Scientist: The target is a DUF1905 domain-containing protein from the Terrabacteria group. Its site spans several strands, their neighbouring loops and a bit of helix.

Target sequence: MAAGDVVRPGLGGEPVGLEFSGEVFEWRGPAPFYFVTVPQEESRLIKSVSSLLTYGWGVIPVRVRIGKTEWKTSLFPKDGLYLLPLKDKVREAESLGEGDTVMVRLEFP

Starting nanobody: QLQLVESGGGLVQAGGSMRLSCAASRNIFRMIVGWHRQAPGKQRELVAKIILDTTDYADSVKGRFTISRDNTKNTVYLQMNSLKVEDTAVYYCAAFDFDDGTDYWGQGTQVTVSS

Predicted structure:
């Protein structure tokens, strides 16, 4: 698969972007919530620059696009990967469910 | 829309133990919860957090502090054992909402560890 995606460091004002396909899963904690898993290679890349991007919780703020929906959220580190939380409205608007694979575009501040 | 109120702080001798509690005004099911502290003249630092079902600790407190939560009581705890003078700080309960990315902070509770 030819990767058309390029990660570029954001210095001085241009957004740094990353594009990947990720799997949707449901976390069955005290209340169900859905995430997209950032794949291992992309997670390692994000982790390698995370000290430049993160704030007090170890999370990484991002602007996200899936399909026609764009929103702001943060990536959560867990088990060596990053997780992208899916707001209920986004999940519903894009008709996403557990097991789906989705194309995700991230922009870092 | 979320209020966090800390309690349980005070004066304790070095080597002692103390348990902090943080009452939330509504459920905290879909949140990262944690404790931060700010010692005099220092920057606020993360002490412990729960993200999903994983706990994480600052190196300076590993093995001595334990974070937990009781979702039926909307309460977060920090059990602090083997306290050191260096643990003296204002301790803040905090939460991060998965849904909208909002941080919530308590007012803080003073912990003073005397030698």
């Amino acid at each position: 698969m030819a990767a058309g995606d390029v990660v570029r460091p954001g210095l001085g004002g241009e957004p740094v972007g990353l594009e990947f396909s990720g799997e949707v899963f449901e976390w069955r904690g005290p209340a169900p919530f859905y995430f997209v898993t950032v794949p291992q290679e992309e997670s390692r890349l994000i982790k390698s620059v995370s000290s430049l991007l993160t704030y007090g919780w170890g999370v990484i703020p991002v602007r996200v696009r899936i399909g026609k929906t764009e929103w702001k959220t943060s990536l959560f580190p867990k088990d060596g990967l990053y997780l992208l939380p899916l707001k209920d409205k986004v999940r519903e608007a894009e008709s996403l469910g557990e097991g789906d694979t989705v194309m995700v575009r991230l922009e870092f501040p | 829309q979320l209020q966090l109120v800390e309690s349980g702080g005070g004066l304790v001798q070095a080597g002692g133990s103390m348990r902090l509690s943080c009452a939330a005004s509504r459920n905290i099911f879909r949140m990262i919860v944690g404790w931060h502290r700010q010692a005099p003249g220092k920057q606020r630092e993360l002490v412990a957090k729960i993200i999903l079902d994983t706990t994480d600790y600052a190196d300076s407190v590993k093995g001595r502090f334990t974070i937990s939560r009781d979702n039926t009581k909307n309460t977060v705890y920090l059990q602090m054992n083997s306290l050191k003078v260096e643990d003296t700080a204002v301790y803040y309960c905090a939460a991060f909402d998965f849904d909208d990315g909002t941080d919530y902070w308590g007012q803080g509770t003073q912990v003073t560890v005397s030698s």

Colleague: Every structure and outcome here is predicted by a model, with no binding measured. Numbering is sequential along each chain, and residues are the nanobody's unless I assign them to the target. Each variant is built on, and compared with, the best design so far, the template.

Scientist: How does Arg30 to Lys, in CDR1, rank against the template?

Colleague: Level with it, as predicted. Lysine loses the target's Ala31 but still lies against its Phe33 and forms the salt bridge to its Asp88, so either positive side chain seems to serve.

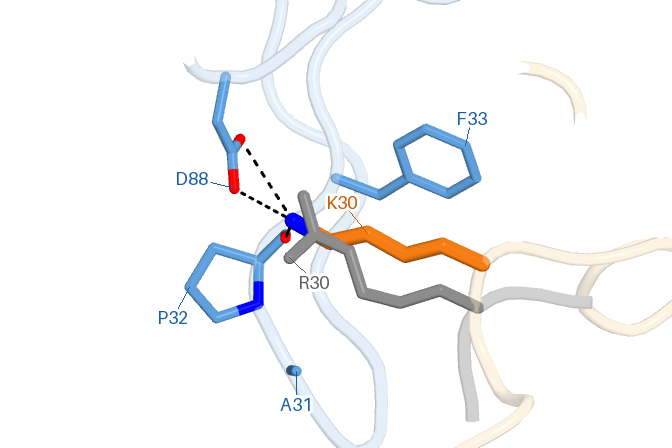
Arg30 to Lys near target Ala31, Phe33 and Asp88, with the old side chain gray, the new orange and the target's residues blue. Dashes in these pictures mark polar contacts in a single prediction; the text goes by what most predictions agree on, which may be fewer bonds.

Scientist: Would Phe29 to Tyr, also in CDR1, tighten or loosen the grip?

Colleague: Neither, the model suggests. Both rings rest on the target's loop at Pro30 and Ala31, and the hydroxyl finds no partner there.

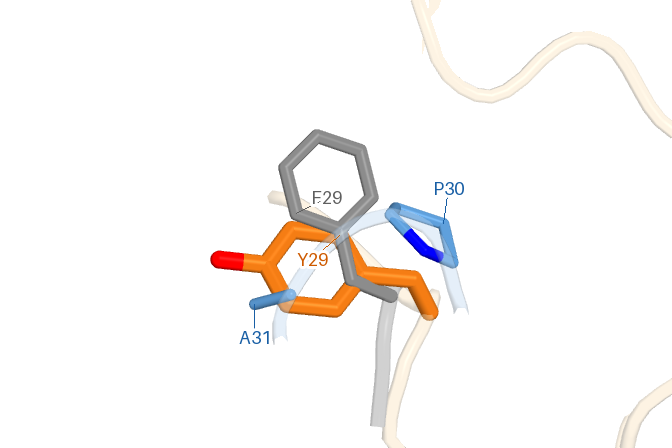
Phe29 to Tyr beside target Pro30 and Ala31.

Scientist: Does Phe29 to Val strengthen or weaken the complex?

Colleague: It is predicted to do neither. Valine only grazes that loop and Arg30 loses its salt bridge, while Phe96 picks up target Tyr55. The ring at 29 looks dispensable.

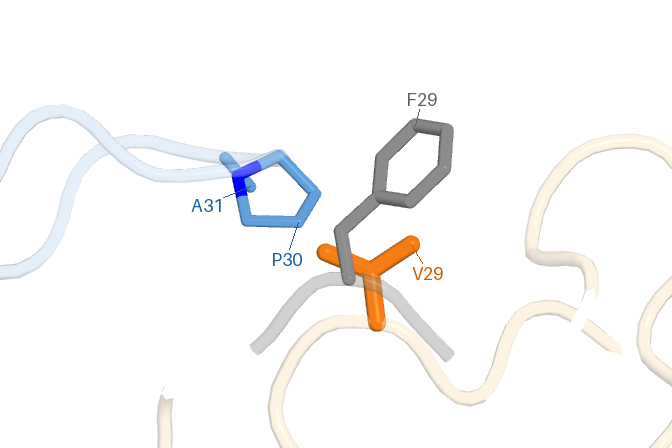
Phe29 to Val beside target Pro30 and Ala31.

Scientist: How does Asp99 to Thr, in CDR3, compare in affinity?

Colleague: Its predicted affinity closely matches the template's. Aspartate hardly reaches target Phe33 and Lys87; threonine settles against that Phe33, to no evident benefit.

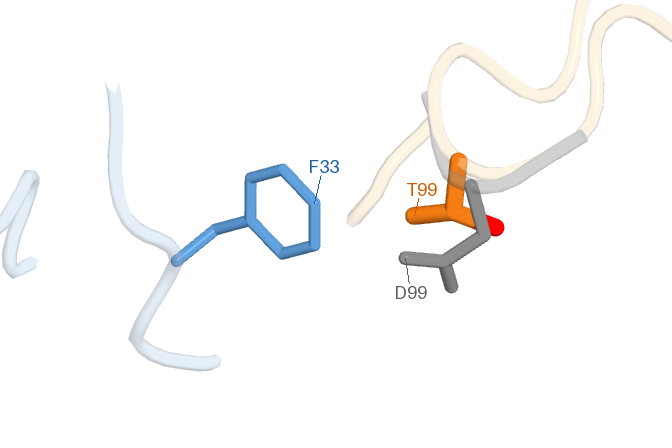
Asp99 to Thr beside target Phe33.

Scientist: What's the effect of Phe96 to His, in CDR3?

Colleague: Positive, in the prediction, and this becomes the template. Histidine stays against target Trp57, gives up target Phe76 and turns a simple contact with target Ser74 into a hydrogen bond. Phe98 also gains a backbone hydrogen bond to target Thr73. A polar ring probably suits that serine better.

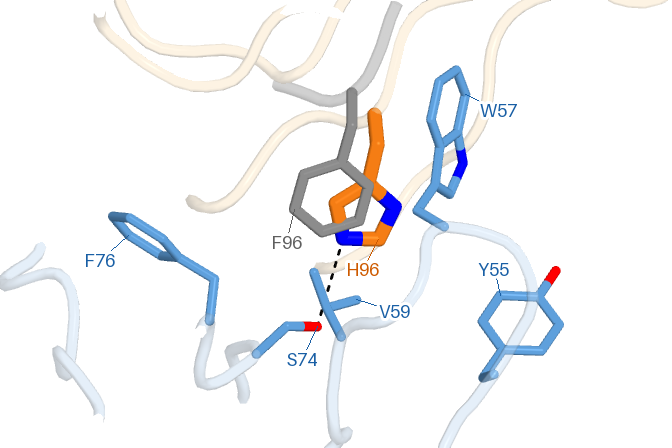
Phe96 to His among target Trp57, Ser74 and Phe76.

Scientist: Where does Lys49 to Ala, in CDR2, with Phe98 to Ile, in CDR3, rank?

Colleague: Far below the template in predicted binding. Alanine still touches target Trp57 but cannot make lysine's hydrogen bond to its backbone. Isoleucine loses target Ser74 and the bond to target Thr73, and Arg30's salt bridge goes too. Either mutation could be responsible.

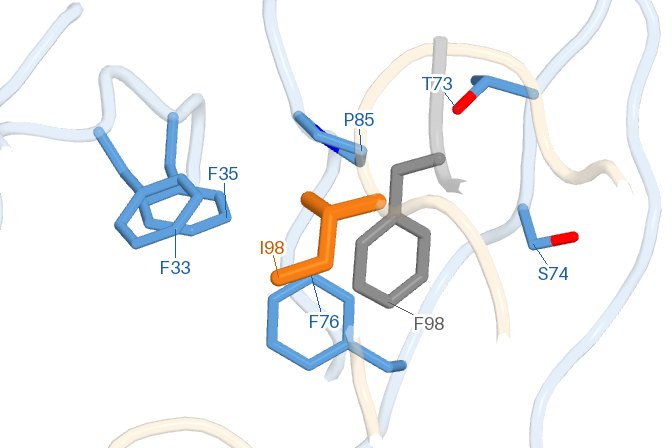
Phe98 to Ile among target Phe33, Thr73, Ser74, Phe76 and Pro85.

Scientist: Would Phe29 to Leu with Phe98 to Arg tighten or loosen the grip?

Colleague: Loosen it greatly, the model predicts. Leucine keeps target Pro30 and adds its neighbour Ala31. Arginine retains the target's Phe33 and Phe76 but loses its Thr73, Ser74 and Pro85. A charge may sit poorly on this largely hydrophobic patch, though neither mutation is isolated.

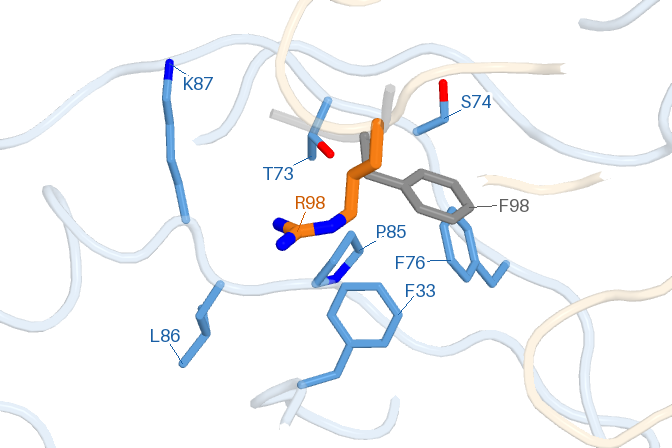
Phe98 to Arg among target Phe33, Phe76 and Pro85.

Scientist: Does His96 to Gln strengthen or weaken the complex?

Colleague: It weakens the modelled complex. Glutamine holds on to target Trp57 but misses the hydrogen bond to target Ser74, and Phe98 slips off the target's Ser74 and Pro85. Polarity alone apparently cannot replace histidine's shape.

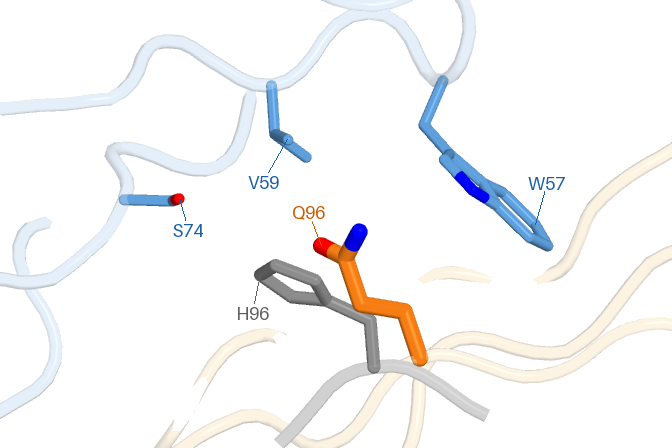
His96 to Gln near target Trp57, Val59 and Ser74.

Scientist: How does Val33 to Thr, in CDR1, with Ile51 to Leu, in CDR2, compare?

Colleague: It outperforms the template in predicted affinity, and both mutations are carried forward. Position 33 still only brushes target Trp57, and 51 still rests on target Phe76. Ile32 and Thr54 now meet that ring as Leu52 leaves it. This repacking may help, but neither mutation can take sole credit.

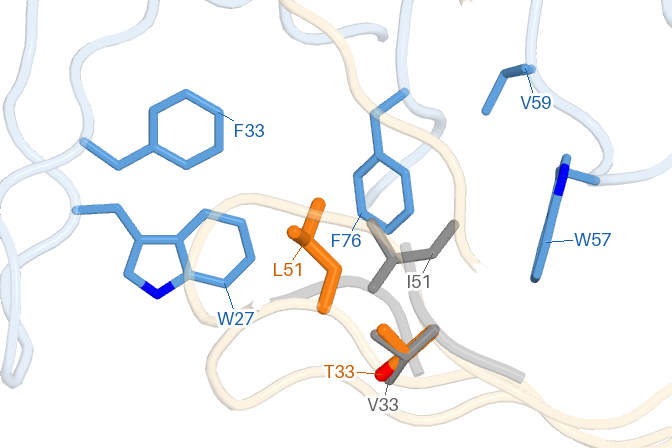
Ile51 to Leu and Val33 to Thr near target Trp27, Trp57 and Phe76.

Scientist: What's the effect of Arg30 to Tyr?

Colleague: Strongly negative, as computed. Tyrosine keeps target Phe33 and hydrogen-bonds to the backbone of target Ala31, but the salt bridge disappears and Phe98 parts from that Phe33. The missing charge may matter, although Phe29 to Val loses the bridge harmlessly, so that alone cannot explain it.

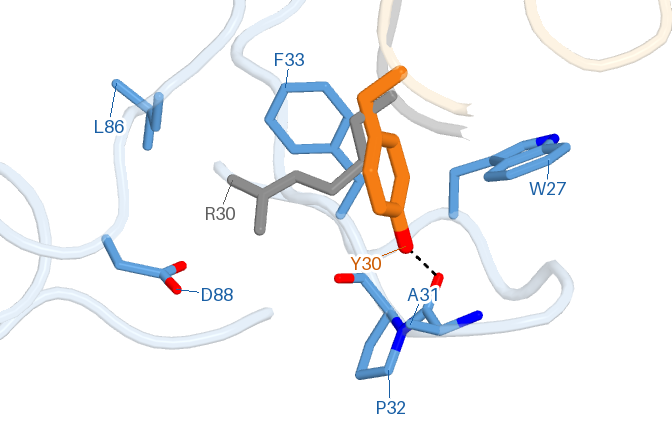
Arg30 to Tyr near target Ala31, Phe33 and Asp88.

Scientist: How does Phe29 to Gln with Phe98 to Thr rank?

Colleague: Far below the template, by prediction. Glutamine trades the target's Pro30 for its Trp27 and Ala31, bonding to the latter's backbone. Threonine keeps the target's Thr73 and Phe76 but loses its Phe33, Ser74 and Pro85. It is plausibly too small to replace the ring, though both mutations may contribute.

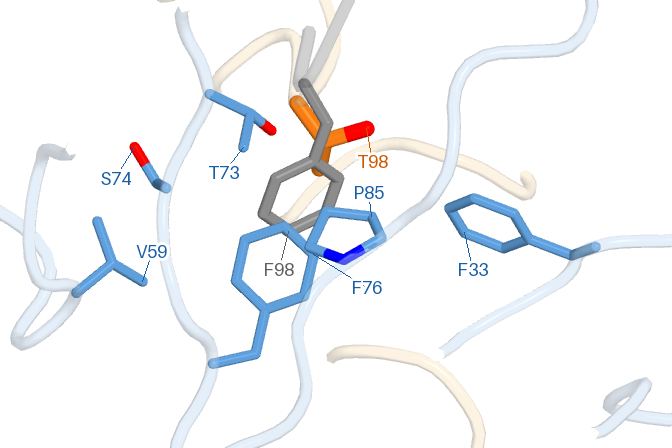
Phe98 to Thr among target Phe33, Thr73, Ser74, Phe76 and Pro85.

Scientist: Would Phe29 to Thr with Leu51 to Asp tighten or loosen the grip?

Colleague: The expected grip is much looser. Threonine preserves the contact with target Pro30, but aspartate scarcely reaches target Phe76, and Ile32 and Thr54 lose that ring too. I suspect the charge beside an aromatic surface, though this pair cannot prove it.

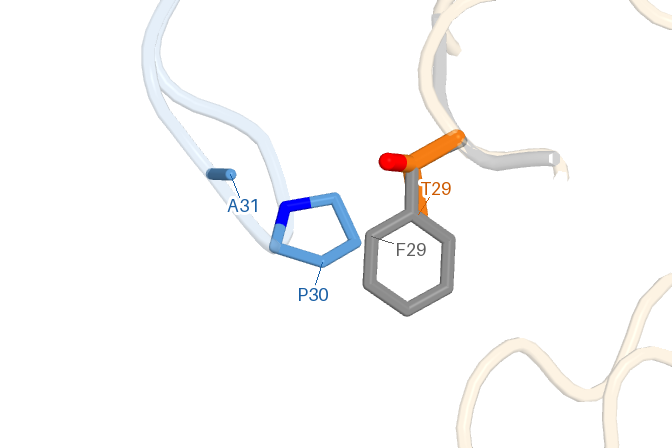
Phe29 to Thr beside target Pro30 and Ala31.

Scientist: Does Phe29 to Ser strengthen or weaken the complex?

Colleague: Neither, in the model. Serine touches target Pro30 as phenylalanine does, again suggesting that this position needs little bulk.

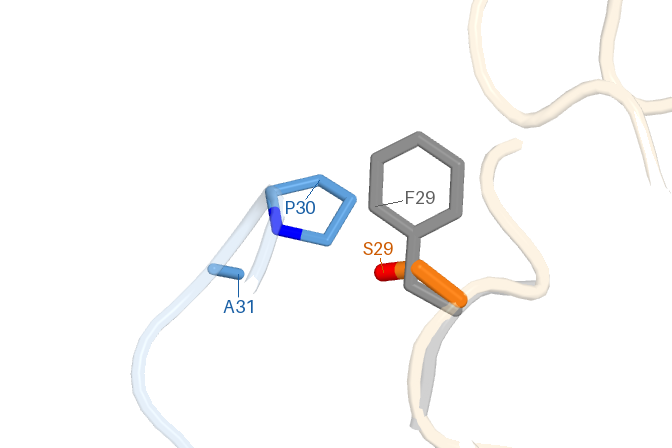
Phe29 to Ser beside target Pro30 and Ala31.

Scientist: How does Leu52 to Ile, in CDR2, compare?

Colleague: It beats the template in predicted affinity and replaces it. Isoleucine keeps the target's Trp27 and Phe33 but drops its Phe35. Phe29 and Arg30 gain target Ala31, and His96 nestles against target Ser74, while Thr54 leaves target Phe76. These shifts don't clearly explain the gain.

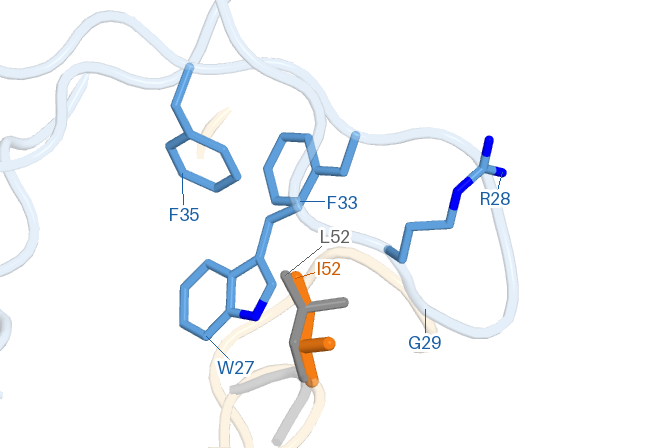
Leu52 to Ile near target Trp27, Phe33 and Phe35.

Scientist: What's the effect of Phe29 to Gly with Thr54 to Tyr, in CDR2?

Colleague: Neutral, as predicted, so the template stays. Glycine all but lets go of target Pro30 and Ala31. Tyrosine exchanges threonine's hydrogen bond to target Lys78 for packing against the target's Trp27, Phe76 and Lys78. The mutations may cancel, or each may matter little.

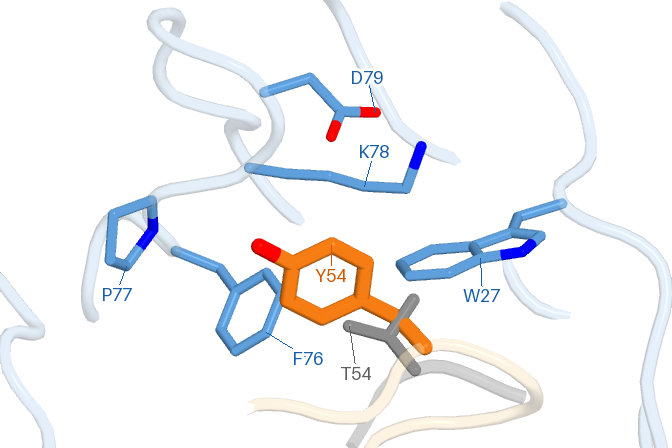
Thr54 to Tyr near target Trp27, Phe76 and Lys78.

Scientist: Where does Arg30 to Met with Ala94 to Met, in CDR3, rank?

Colleague: Far below the template in computed binding, and the nanobody sits differently. Met30 has no salt bridge and lies among target Phe33, Phe35, Phe76 and Pro85. Ala94 touches target Trp57, whereas Met94 finds no lasting contact. Lost charge or added bulk could be behind the shift.

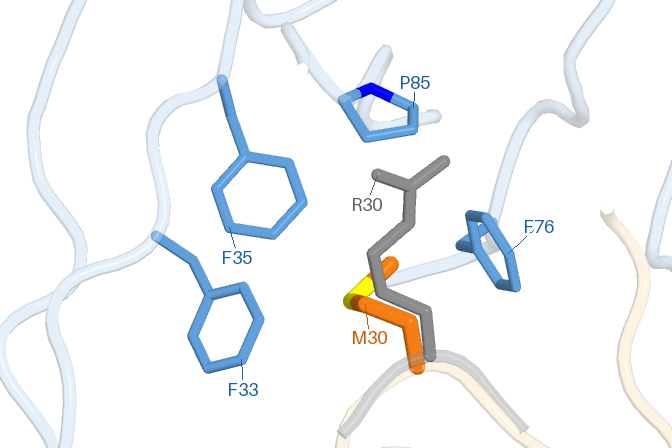
Arg30 to Met, with the old binder laid onto the new pose, near target Phe33, Phe35, Phe76 and Pro85.

Scientist: Would Thr54 to Tyr with Gly101 to Glu, in CDR3, tighten or loosen the grip?

Colleague: Tighten it, the model predicts, and both are kept. Tyrosine again swaps a hydrogen bond for contact with target Trp27, Phe76 and Lys78. Where glycine merely skims target Tyr55, glutamate lies along target Thr73 and Ser74, hydrogen-bonding to that serine's side chain and backbone. Those bonds may be the advantage, but neither mutation appears alone.

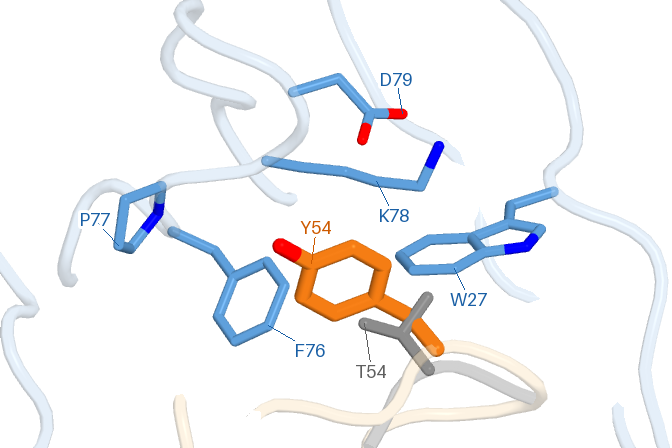
Thr54 to Tyr beside target Trp27, Phe76 and Lys78.

Scientist: Does Phe29 to Arg with Gly34 to Ser, both in CDR1, strengthen or weaken the complex?

Colleague: It weakens the predicted complex, so neither mutation is kept. Arginine rests on target Pro30 and Ala31 just as phenylalanine does. Glycine only grazes target Trp57, whereas serine presses against it and forms a hydrogen bond. Asp103 trades its own bond to that tryptophan for simple contact, Trp105 also meets it, and Lys49 stops packing against the target's Trp57 and Phe76. Serine may disturb a good arrangement there, though the pair leaves the cause open.

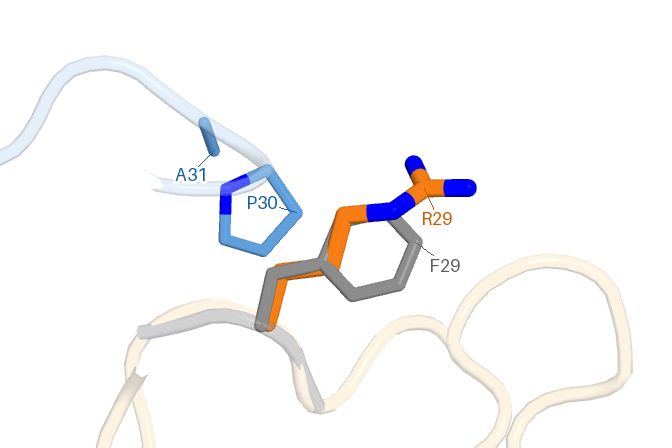
Phe29 to Arg beside target Pro30 and Ala31.

Scientist: Which design is best overall?

Colleague: The variant that adds Thr54 to Tyr and Gly101 to Glu, on top of Val33 to Thr, Ile51 to Leu, Leu52 to Ile and Phe96 to His. It ranks far above the start in predicted binding and has a confidently modelled interface.

Final sequence: QLQLVESGGGLVQAGGSMRLSCAASRNIFRMITGWHRQAPGKQRELVAKILIDYTDYADSVKGRFTISRDNTKNTVYLQMNSLKVEDTAVYYCAAHDFDDETDYWGQGTQVTVSS

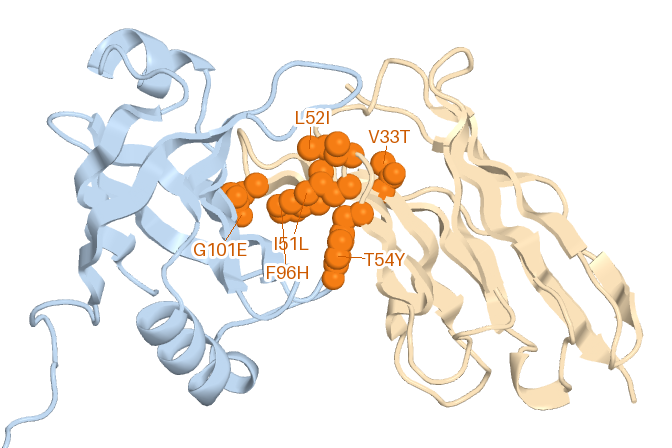
The final complex, with the target pale blue, the binder pale orange and side chains that differ from the start as orange spheres.

Scientist: So what does this target want from a binder?

Colleague: The predictions favor hydrophobic cover for the target's Trp27, Phe33, Phe35 and Phe76, supplied by aliphatic Ile32, Leu51 and Ile52 and aromatic Tyr54 and Phe98. Around target Trp57 they keep a small Ala94, with hydrogen bonds from Lys49 and Asp103.

They also favor a positive side chain at 30, facing target Asp88, and polar partners near the target's Thr73 and Ser74. Here those are Glu101 and His96, although the histidine bonds to target Tyr55 in the final model. Position 29 tolerates large and small residues.

They disfavor tyrosine at 30 and glutamine at 96. On the less certain evidence of paired mutations, they also argue against replacing Phe98, trimming Lys49, putting aspartate at 51 or enlarging Gly34 or Ala94.